Student: The target is a RelE/ParE family toxin of a type II toxin-antitoxin system from Flavobacterium sp.

Target sequence: MRKVNFSETAVKNLEDIKFYLISKWAERIYENFKNKLKENINLIATNPEAFPKSDKNIFKCVLIKQITIFYRFNSTEIQILSLFDTRQNPLKINKIK

Starting minibinder: NKEEEYRAIYRKIVDAFEKAEDLKEFLKKFLKISSSDLFKEFIQSADDSILNKLFDIFLYVAFEVGDEEEEDDEELNELFREFQRAFEKALAQ

Here is the predicted structure of the unmutated complex.
């Protein structure tokens, strides 16, 4: 089983999501998000080639419409690169339609 | 039959979400559905597969809204706060 690592960008994305969900919504909602994230990371680890490519050697796993897991992998590792659509700045989430 | 009633509530929520023209319309419909005692029973009795689907809708709403302080629609902001309270209250039981 490949080792899963989070980039500094992905860690910051998760921290931003946690802060938003807890401060504006509820801790229970963040817990549900975290569980969904864990489930999808486990799916990636099981078969990292099953998900669509976003770019050369970058894959994407859609968690929800607004949150996509971008990752790459090799024979030993899976690296989670980010938890947002890179074309959608987290600071502008409320500007989507 | 409670099972049929729970499925009807689930269907109403999903239909409201899919058919709403905008987020405000969905929130008004959801809050009406969520005000019933049957809704509380439904949330407490629903299996994980149903809760996950509702969770997808809830996360979609949270991320479509973003920061409410940048939204100058007071009615929409109040609907968001009521949405948050209704769902958290049901899940806290």
């Amino acid at each position: 089983m490949r080792k899963v690592n989070f980039s500094e960008t992905a860690v910051k994305n998760l921290e931003d999501i946690k802060f938003y969900l807890i401060s504006k919504w509820a801790e229970r909602i963040y817990e549900n998000f975290k569980n969904k994230l864990k489930e999808n990371i486990n799916l990636i680890a099981t078969n990292p080639e099953a998900f669509p490519k976003s770019d050369k050697n970058i894959f994407k796993c859609v968690l929800i419409k607004q949150i996509t897991i971008f990752y790459r992998f090799n024979s030993t590792e899976i690296q989670i690169l980010s938890l947002f659509d890179t074309r959608q700045n987290p600071l502008k989430i409320n500007k989507i339609k | 039959n409670k099972e049929e009633e729970y499925r009807a509530i689930y269907r109403k929520i999903v239909d409201a979400f899919e058919k709403a023209e905008d987020l405000k319309e969905f929130l008004k419909k959801f809050l009406k559905i969520s005000s019933s005692d049957l809704f509380k029973e439904f949330i407490q009795s629903a299996d994980d597969s149903i809760l996950n689907k509702l969770f997808d809708i809830f996360l979609y709403v949270a991320f479509e809204v973003g920061d409410e302080e940048e939204e100058d629609d007071e009615e929409l902001n109040e609907l968001f706060r009521e949405f948050q309270r209704a769902f958290e209250k049901a899940l806290a039981q």

Tutor: All structures and binding outcomes here are computational predictions, with no assay behind them.

Student: Is the binder's Gly66Ala/Asp67Glu variant predicted to bind more strongly than the starting design?

Tutor: Yes, more strongly, so it becomes the parent sequence. Gly66 only grazes the target's Tyr20, whereas Ala66 rests against it. Glu67 brushes the target's Gln66, where aspartate has no steady partner. Alanine adds nonpolar surface and generally stabilizes helices, which may help, but the two substitutions are not separated here.

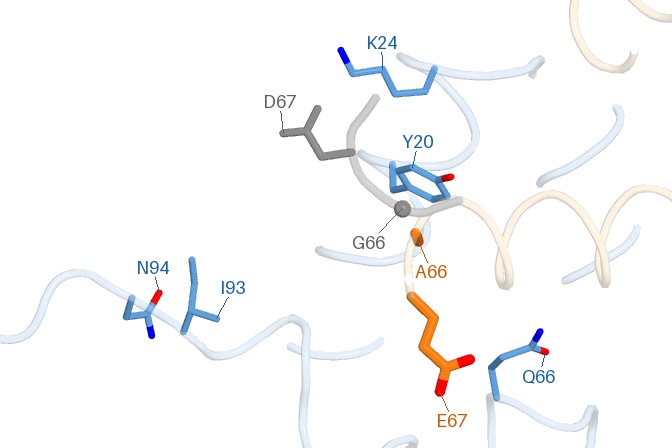
Gly66Ala/Asp67Glu near the target's Tyr20 and Gln66, with old side chains gray, new ones orange and target residues blue. Dashes in these pictures mark polar contacts in a single prediction; some don't hold up in repeat predictions, and the text doesn't count them.

Student: Does Phe58Thr/Phe63His increase predicted binding, decrease it or leave it unchanged?

Tutor: It decreases it sharply, leaving no reliable binding pose. In the parent, Phe58 touches the target's Ile29, and Phe63 nestles among its Ile17, Leu21, Ile64, Gln66 and Ile67. Smaller, more polar side chains probably suit these largely hydrophobic surroundings poorly.

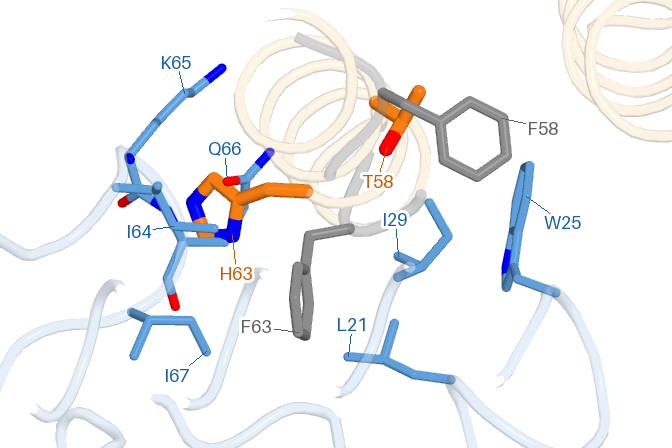
Phe58Thr/Phe63His overlaid on the parent's pose, near the target's Leu21, Ile29, Ile64 and Ile67.

Student: Does Phe55Arg/Ala66Lys/Gln84Ala gain or lose modelled affinity?

Tutor: It loses affinity. Phe55 lies across the target's Arg28, Ile29 and Asn32, but arginine keeps only Asn32. Ala84 loses glutamine's hydrogen bond to the target's Lys24 backbone, while Lys66 adds a backbone hydrogen bond with the target's Tyr20. The whole pose shifts too, so the cause is hard to isolate.

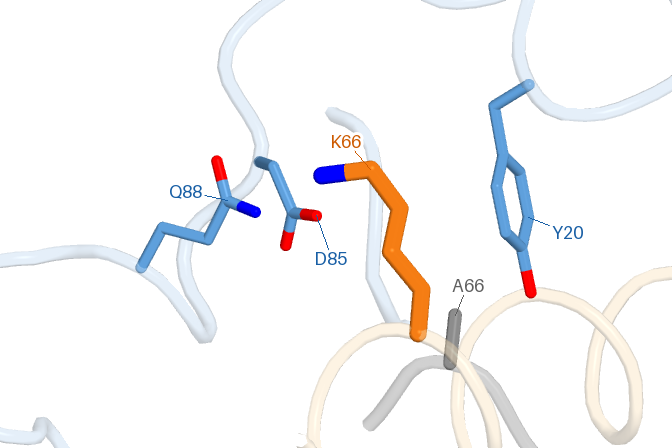
Ala66Lys with the target's Tyr20, Asp85 and Gln88.

Student: Is Tyr60Leu/Phe63Tyr/Glu67Asn expected to bind more strongly than the parent?

Tutor: No, far more weakly, and its placement becomes uncertain. The parent's Tyr60 leans on the target's Lys65 and Gln66, while Glu67 makes little contact. Leucine removes that supporting ring, and Tyr63 would bring a hydroxyl into a hydrophobic pocket. Either could be costly.

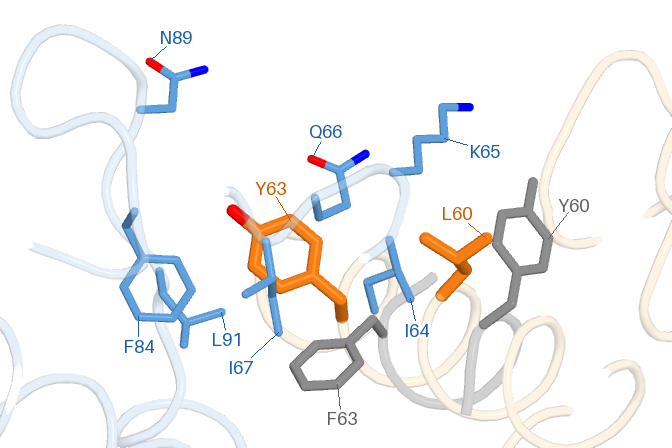
Phe63Tyr and Tyr60Leu near the target's Ile64, Lys65, Gln66 and Ile67.

Student: How would you classify the predicted effect of Asp48Asn/Phe55Trp/Ala62Gly on binding?

Tutor: Greatly decreased, with no dependable pose. The parent's Asp48 has no steady partner, but Ala62 sits against the target's Trp25 and makes a backbone hydrogen bond with its Tyr20. Glycine removes the methyl group and may loosen the helix, while tryptophan may fit poorly where Phe55 lies.

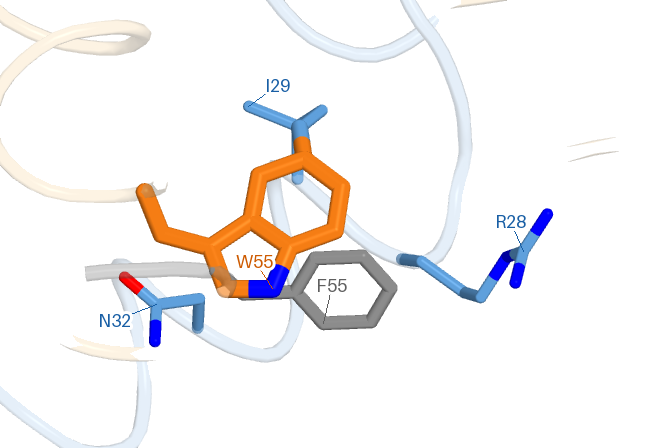
Phe55Trp beside the target's Arg28, Ile29 and Asn32.

Student: Is Glu88Leu predicted to gain or lose affinity?

Tutor: It gains affinity and becomes the parent sequence. Glu88 has no consistent contact in the previous parent, whereas leucine packs against the target's Trp25. Covering more of that aromatic ring with a nonpolar side chain plausibly explains the gain, even though the binder's Phe58 loses touch with the target's Ile29.

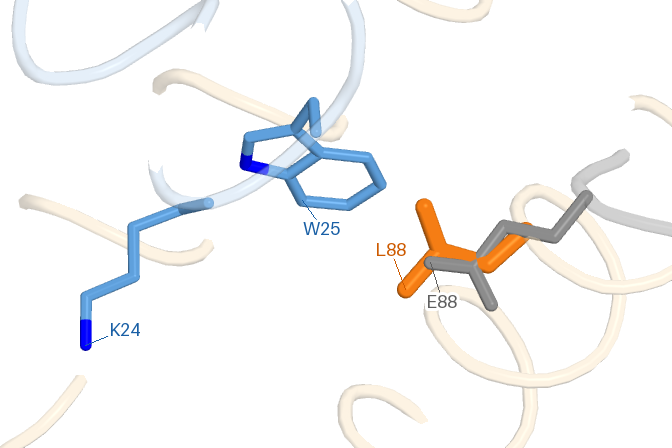
Glu88Leu beside the target's Lys24 and Trp25.

Student: Is Val65Ala a stronger binder in the predictions?

Tutor: No, weaker. Val65 also presses on the target's Trp25, but alanine only skims that ring and the target's Tyr20. The binder's Phe87 loses contact with the target's Ala26 as well. Valine's extra bulk seems to help enclose the tryptophan.

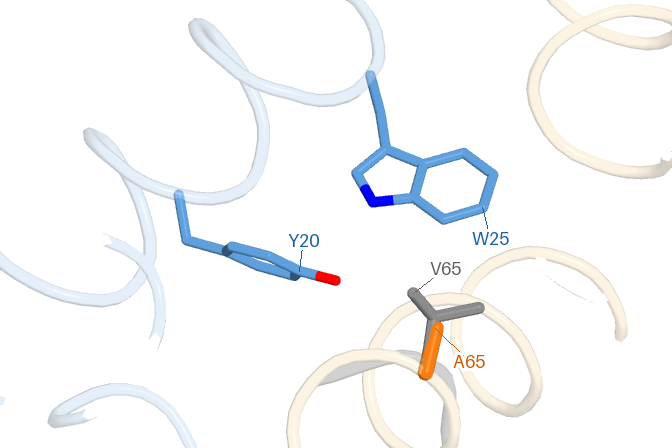
Val65Ala with the target's Tyr20 and Trp25.

Student: With Tyr60Glu, is computed binding increased, decreased or unchanged?

Tutor: Decreased. The backbone hydrogen bond with the target's Gln66 survives, but tyrosine's packing against its Lys65 and Gln66 disappears. Glutamate might look like a natural partner for that lysine, yet no salt bridge forms. The ring's broad surface appears more useful here than a charge.

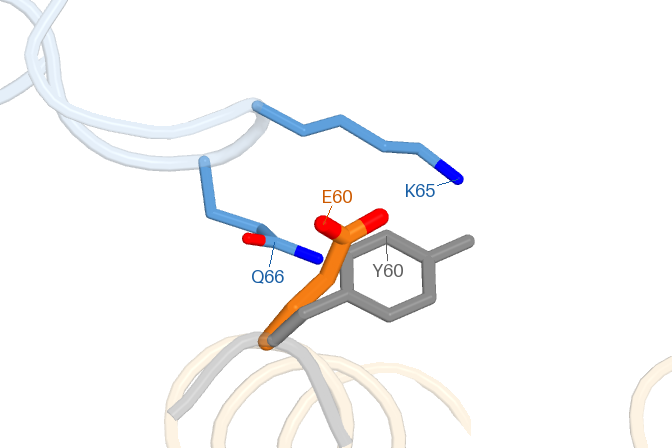
Tyr60Glu beside the target's Lys65 and Gln66.

Student: Does Ala62Glu gain or lose predicted affinity?

Tutor: It loses a great deal, and no convincing pose emerges. Ala62 lies where the binder's helix comes close to the target's Tyr20 and Trp25. Glutamate probably lacks room there, and burying its charge would add a further cost.

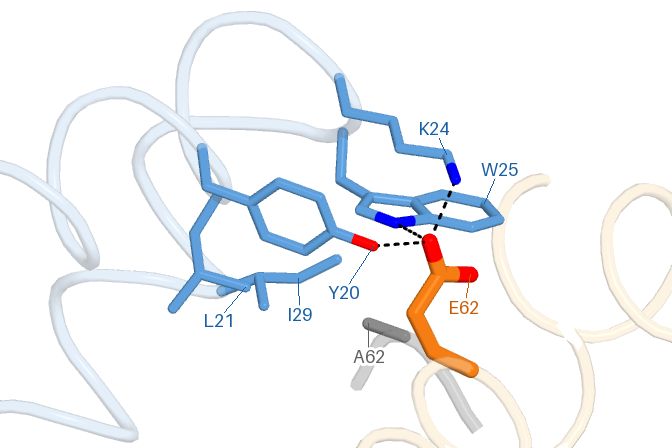
Ala62Glu near the target's Tyr20, Leu21 and Trp25.

Student: Is Asp48Glu/Ala62Gly/Glu64Leu modelled as a stronger binder?

Tutor: No, a much weaker one, without a trustworthy pose. The parent's Glu64 forms a salt bridge with the target's Lys65 and a hydrogen bond with its Gln66, and a leucine side chain can make neither. Gly62 again removes the methyl beside the target's Trp25, while Asp48 has only a faint contact with its Arg28 to lose.

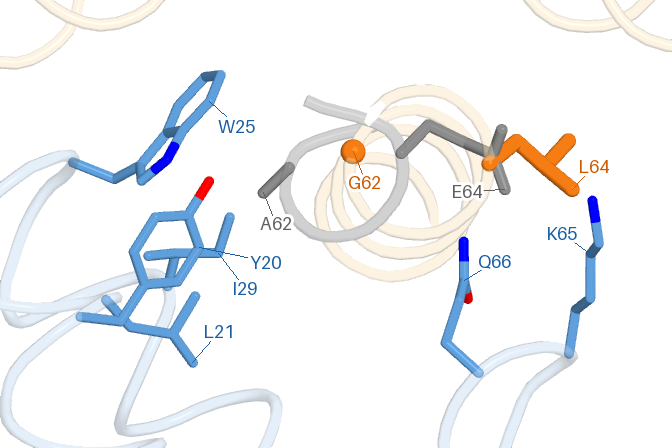
Ala62Gly and Glu64Leu overlaid on the parent's pose, near the target's Tyr20, Trp25, Lys65 and Gln66.

Student: What does Ala62Trp do to predicted binding?

Tutor: It decreases it severely, again with no reliable placement. Tryptophan is uncharged and largely nonpolar, yet it fares badly, as glutamate does. Together they suggest that the space beside the target's Tyr20 and Trp25 is too tight for a large side chain.

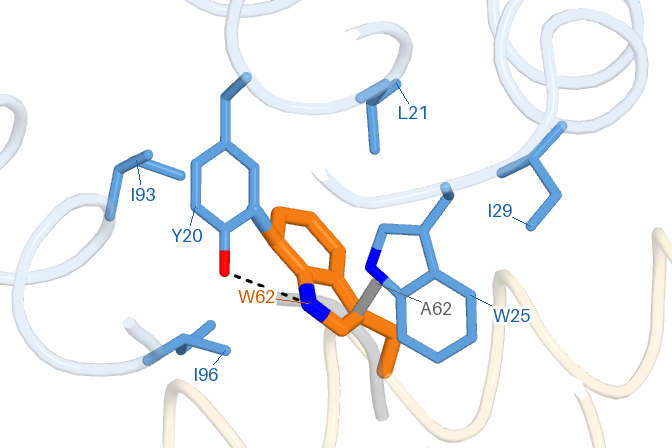
Ala62Trp near the target's Tyr20, Leu21, Trp25 and Ile29.

Student: Does computed affinity rise or fall with Leu51Gln/Leu88Met?

Tutor: It falls. Gln51 hydrogen-bonds to the target's Arg28, which leucine hardly reaches, and Met88 still contacts its Trp25. Elsewhere, the binder's Leu59 loses the target's Ile29. These contacts do not clearly explain the decline, but an added hydrogen bond evidently guarantees no improvement.

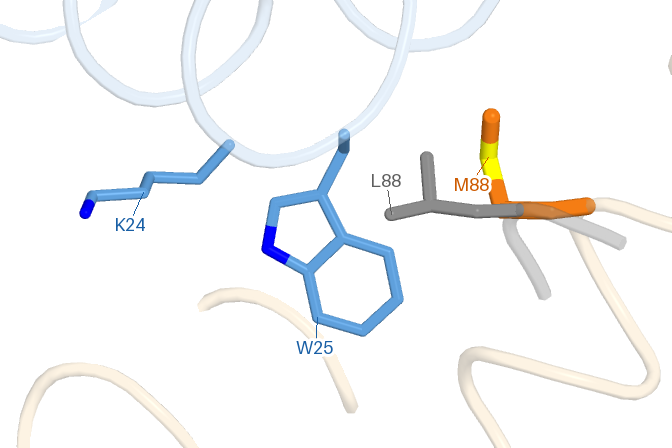
Leu88Met beside the target's Lys24 and Trp25.

Student: Is Ala62Gly/Glu67Arg/Phe87Thr predicted to outperform the parent?

Tutor: No, it is far weaker. Gly62 keeps the backbone hydrogen bond with the target's Tyr20 but loses its Trp25, as does the binder's Val65. Thr87 hydrogen-bonds to Trp25, replacing phenylalanine's packing on the target's Trp25, Ala26 and Ile29. Arg67 reaches the target's Pro90 and the binder's Phe80 meets Trp25, but these apparently cannot offset the lost packing.

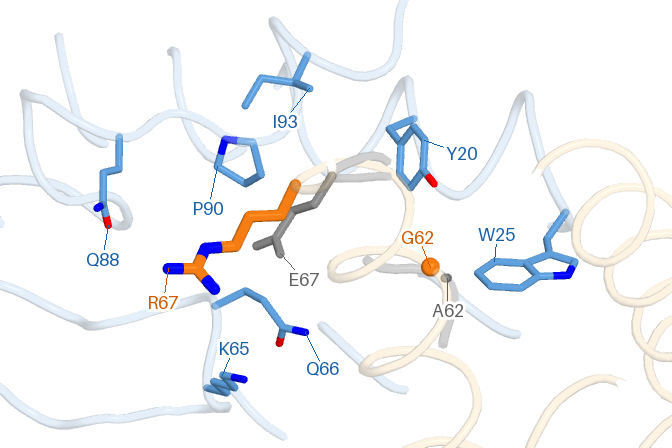
Ala62Gly and Glu67Arg near the target's Tyr20, Trp25 and Pro90.

Student: Is predicted binding increased, decreased or unchanged by Glu67Asp?

Tutor: Essentially unchanged, and the parent keeps glutamate. Glu67 only brushes the target's Gln66 and Lys92, and aspartate still brushes Lys92. Since this reverses half of the Gly66Ala/Asp67Glu variant, it suggests that Ala66 supplies most of that earlier gain.

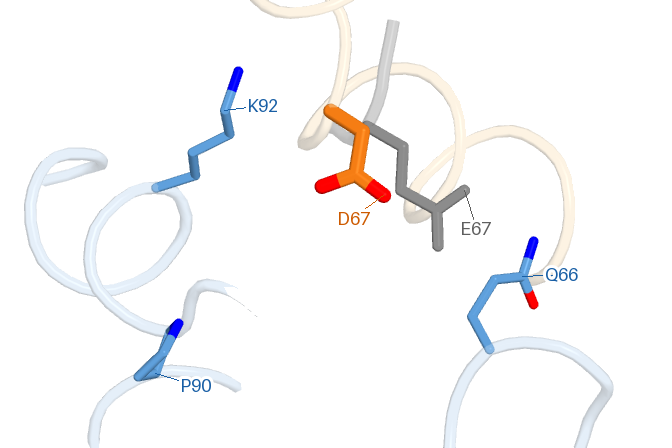
Glu67Asp near the target's Gln66, Pro90 and Lys92.

Student: Should Phe55Thr/Glu64Ser/Gln84Tyr gain or lose affinity, by the predictions?

Tutor: It loses affinity. Thr55 keeps the target's Ile29 and Asn32, even hydrogen-bonding to the latter, but gives up its Arg28. Ser64 loses glutamate's links to the target's Lys65 and Gln66. Tyr84 retains glutamine's contacts and adds packing on the target's Lys24, so the first two substitutions are the likelier causes.

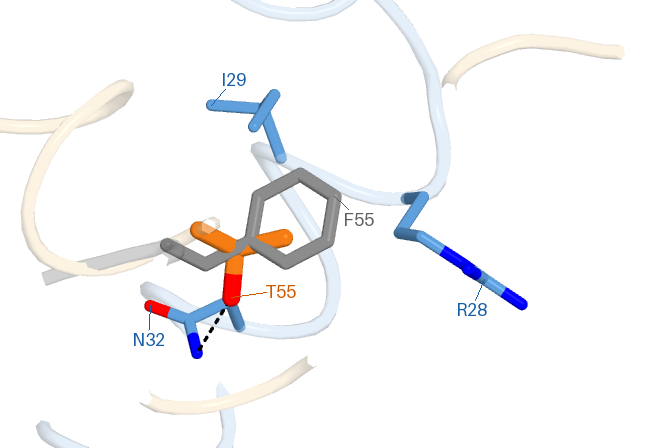
Phe55Thr beside the target's Arg28, Ile29 and Asn32.

Student: Is Phe42Leu/Gln84Arg/Phe87Leu expected to be a stronger binder?

Tutor: Yes, stronger, and it becomes the parent sequence. Position 42 has no steady target contact either way. Arg84 preserves the hydrogen bond to the target's Lys24 backbone and the packing on its Trp25. Leu87 keeps Trp25 but gives up the target's Ala26 and Ile29. Meanwhile, the binder's Asp48 settles against the target's Arg28 and hydrogen-bonds to its Asn32. That rearrangement may outweigh the lost contacts, but no single substitution can be credited.

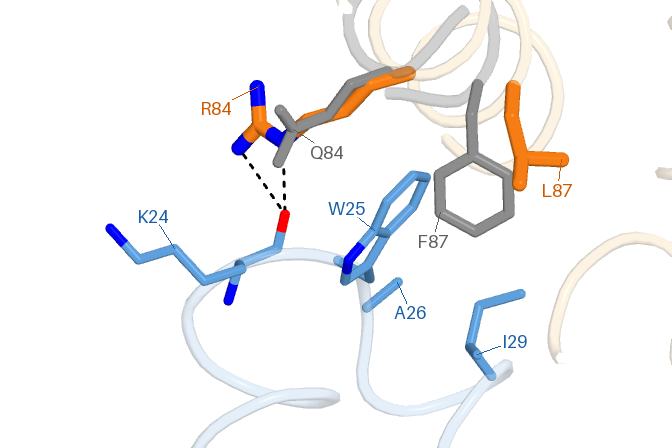
Phe87Leu and Gln84Arg near the target's Lys24, Trp25, Ala26 and Ile29.

Student: How would you classify modelled binding after Phe55Leu?

Tutor: Decreased. Of the target's Arg28, Ile29 and Asn32, leucine contacts only Asn32, and the binder's Asp48 loses packing and a hydrogen bond in the same patch. Some packing appears elsewhere, but being hydrophobic seems insufficient here without phenylalanine's reach and flat shape.

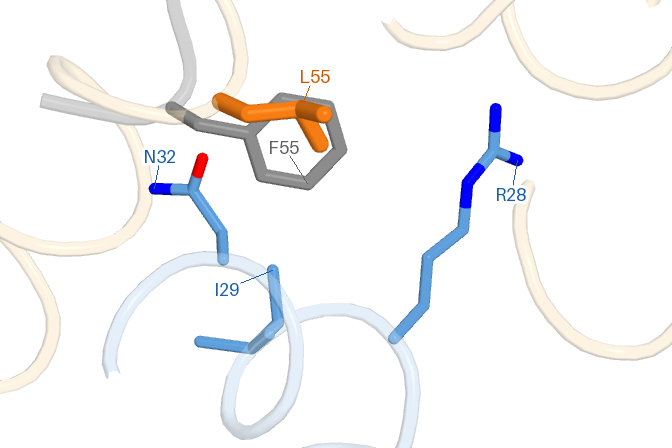
Phe55Leu beside the target's Arg28, Ile29 and Asn32.

Student: Does Leu59Ile gain or lose predicted affinity?

Tutor: Neither to any clear degree, so the parent keeps leucine. Both side chains touch the target's Phe33, and isoleucine trades its Leu21 for Asn32. The site appears to tolerate a different shape at the same size and hydrophobicity.

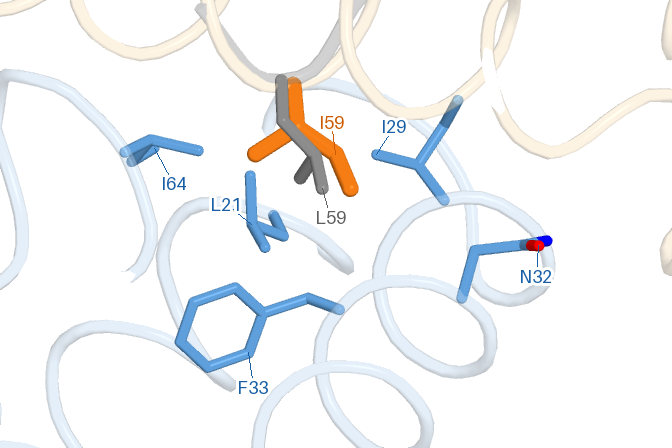
Leu59Ile near the target's Leu21, Asn32 and Phe33.

Student: Which design is best overall?

Tutor: The one carrying Phe42Leu/Gly66Ala/Asp67Glu/Gln84Arg/Phe87Leu/Glu88Leu. It is predicted to bind far better than the starting design, with a confidently modelled interface.

Final sequence: NKEEEYRAIYRKIVDAFEKAEDLKEFLKKFLKISSSDLFKELIQSADDSILNKLFDIFLYVAFEVAEEEEEDDEELNELFREFRRALLKALAQ

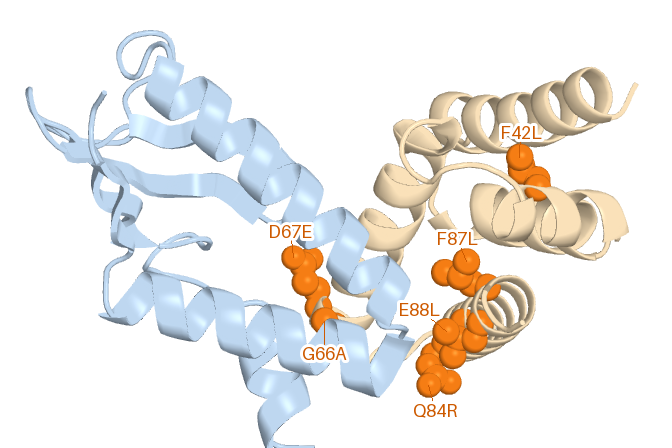
The final complex, with the target pale blue, the binder pale orange and side chains that differ from the start as orange spheres.

Student: What does this target want from a binder?

Tutor: The predictions favor close nonpolar packing around the target's Trp25, from the binder's Ala62, Val65, Phe83, Leu87 and Leu88, with Ala66 against the target's Tyr20. They favor phenylalanine at binder position 55 across the target's Arg28, Ile29 and Asn32, leucine or isoleucine at 59 against its Phe33, and tyrosine at 60 along its Lys65 and Gln66. Phe63 fills the hydrophobic pocket and looks worth keeping, though it is only ever replaced alongside other residues.

Polar contacts complete the modelled interface: the binder's Asp48, Asp56 and Glu64 pair with the target's Arg28, Lys36 and Lys65, respectively, and the binder's Arg84 hydrogen-bonds to the target's Lys24 backbone. Binder position 67 accepts either acidic residue.

The predictions argue against large side chains at 62, and probably glycine too, although it appears only in combinations. They also disfavor shrinking Phe55 or Val65, or trading the ring of Tyr60 for a negative charge.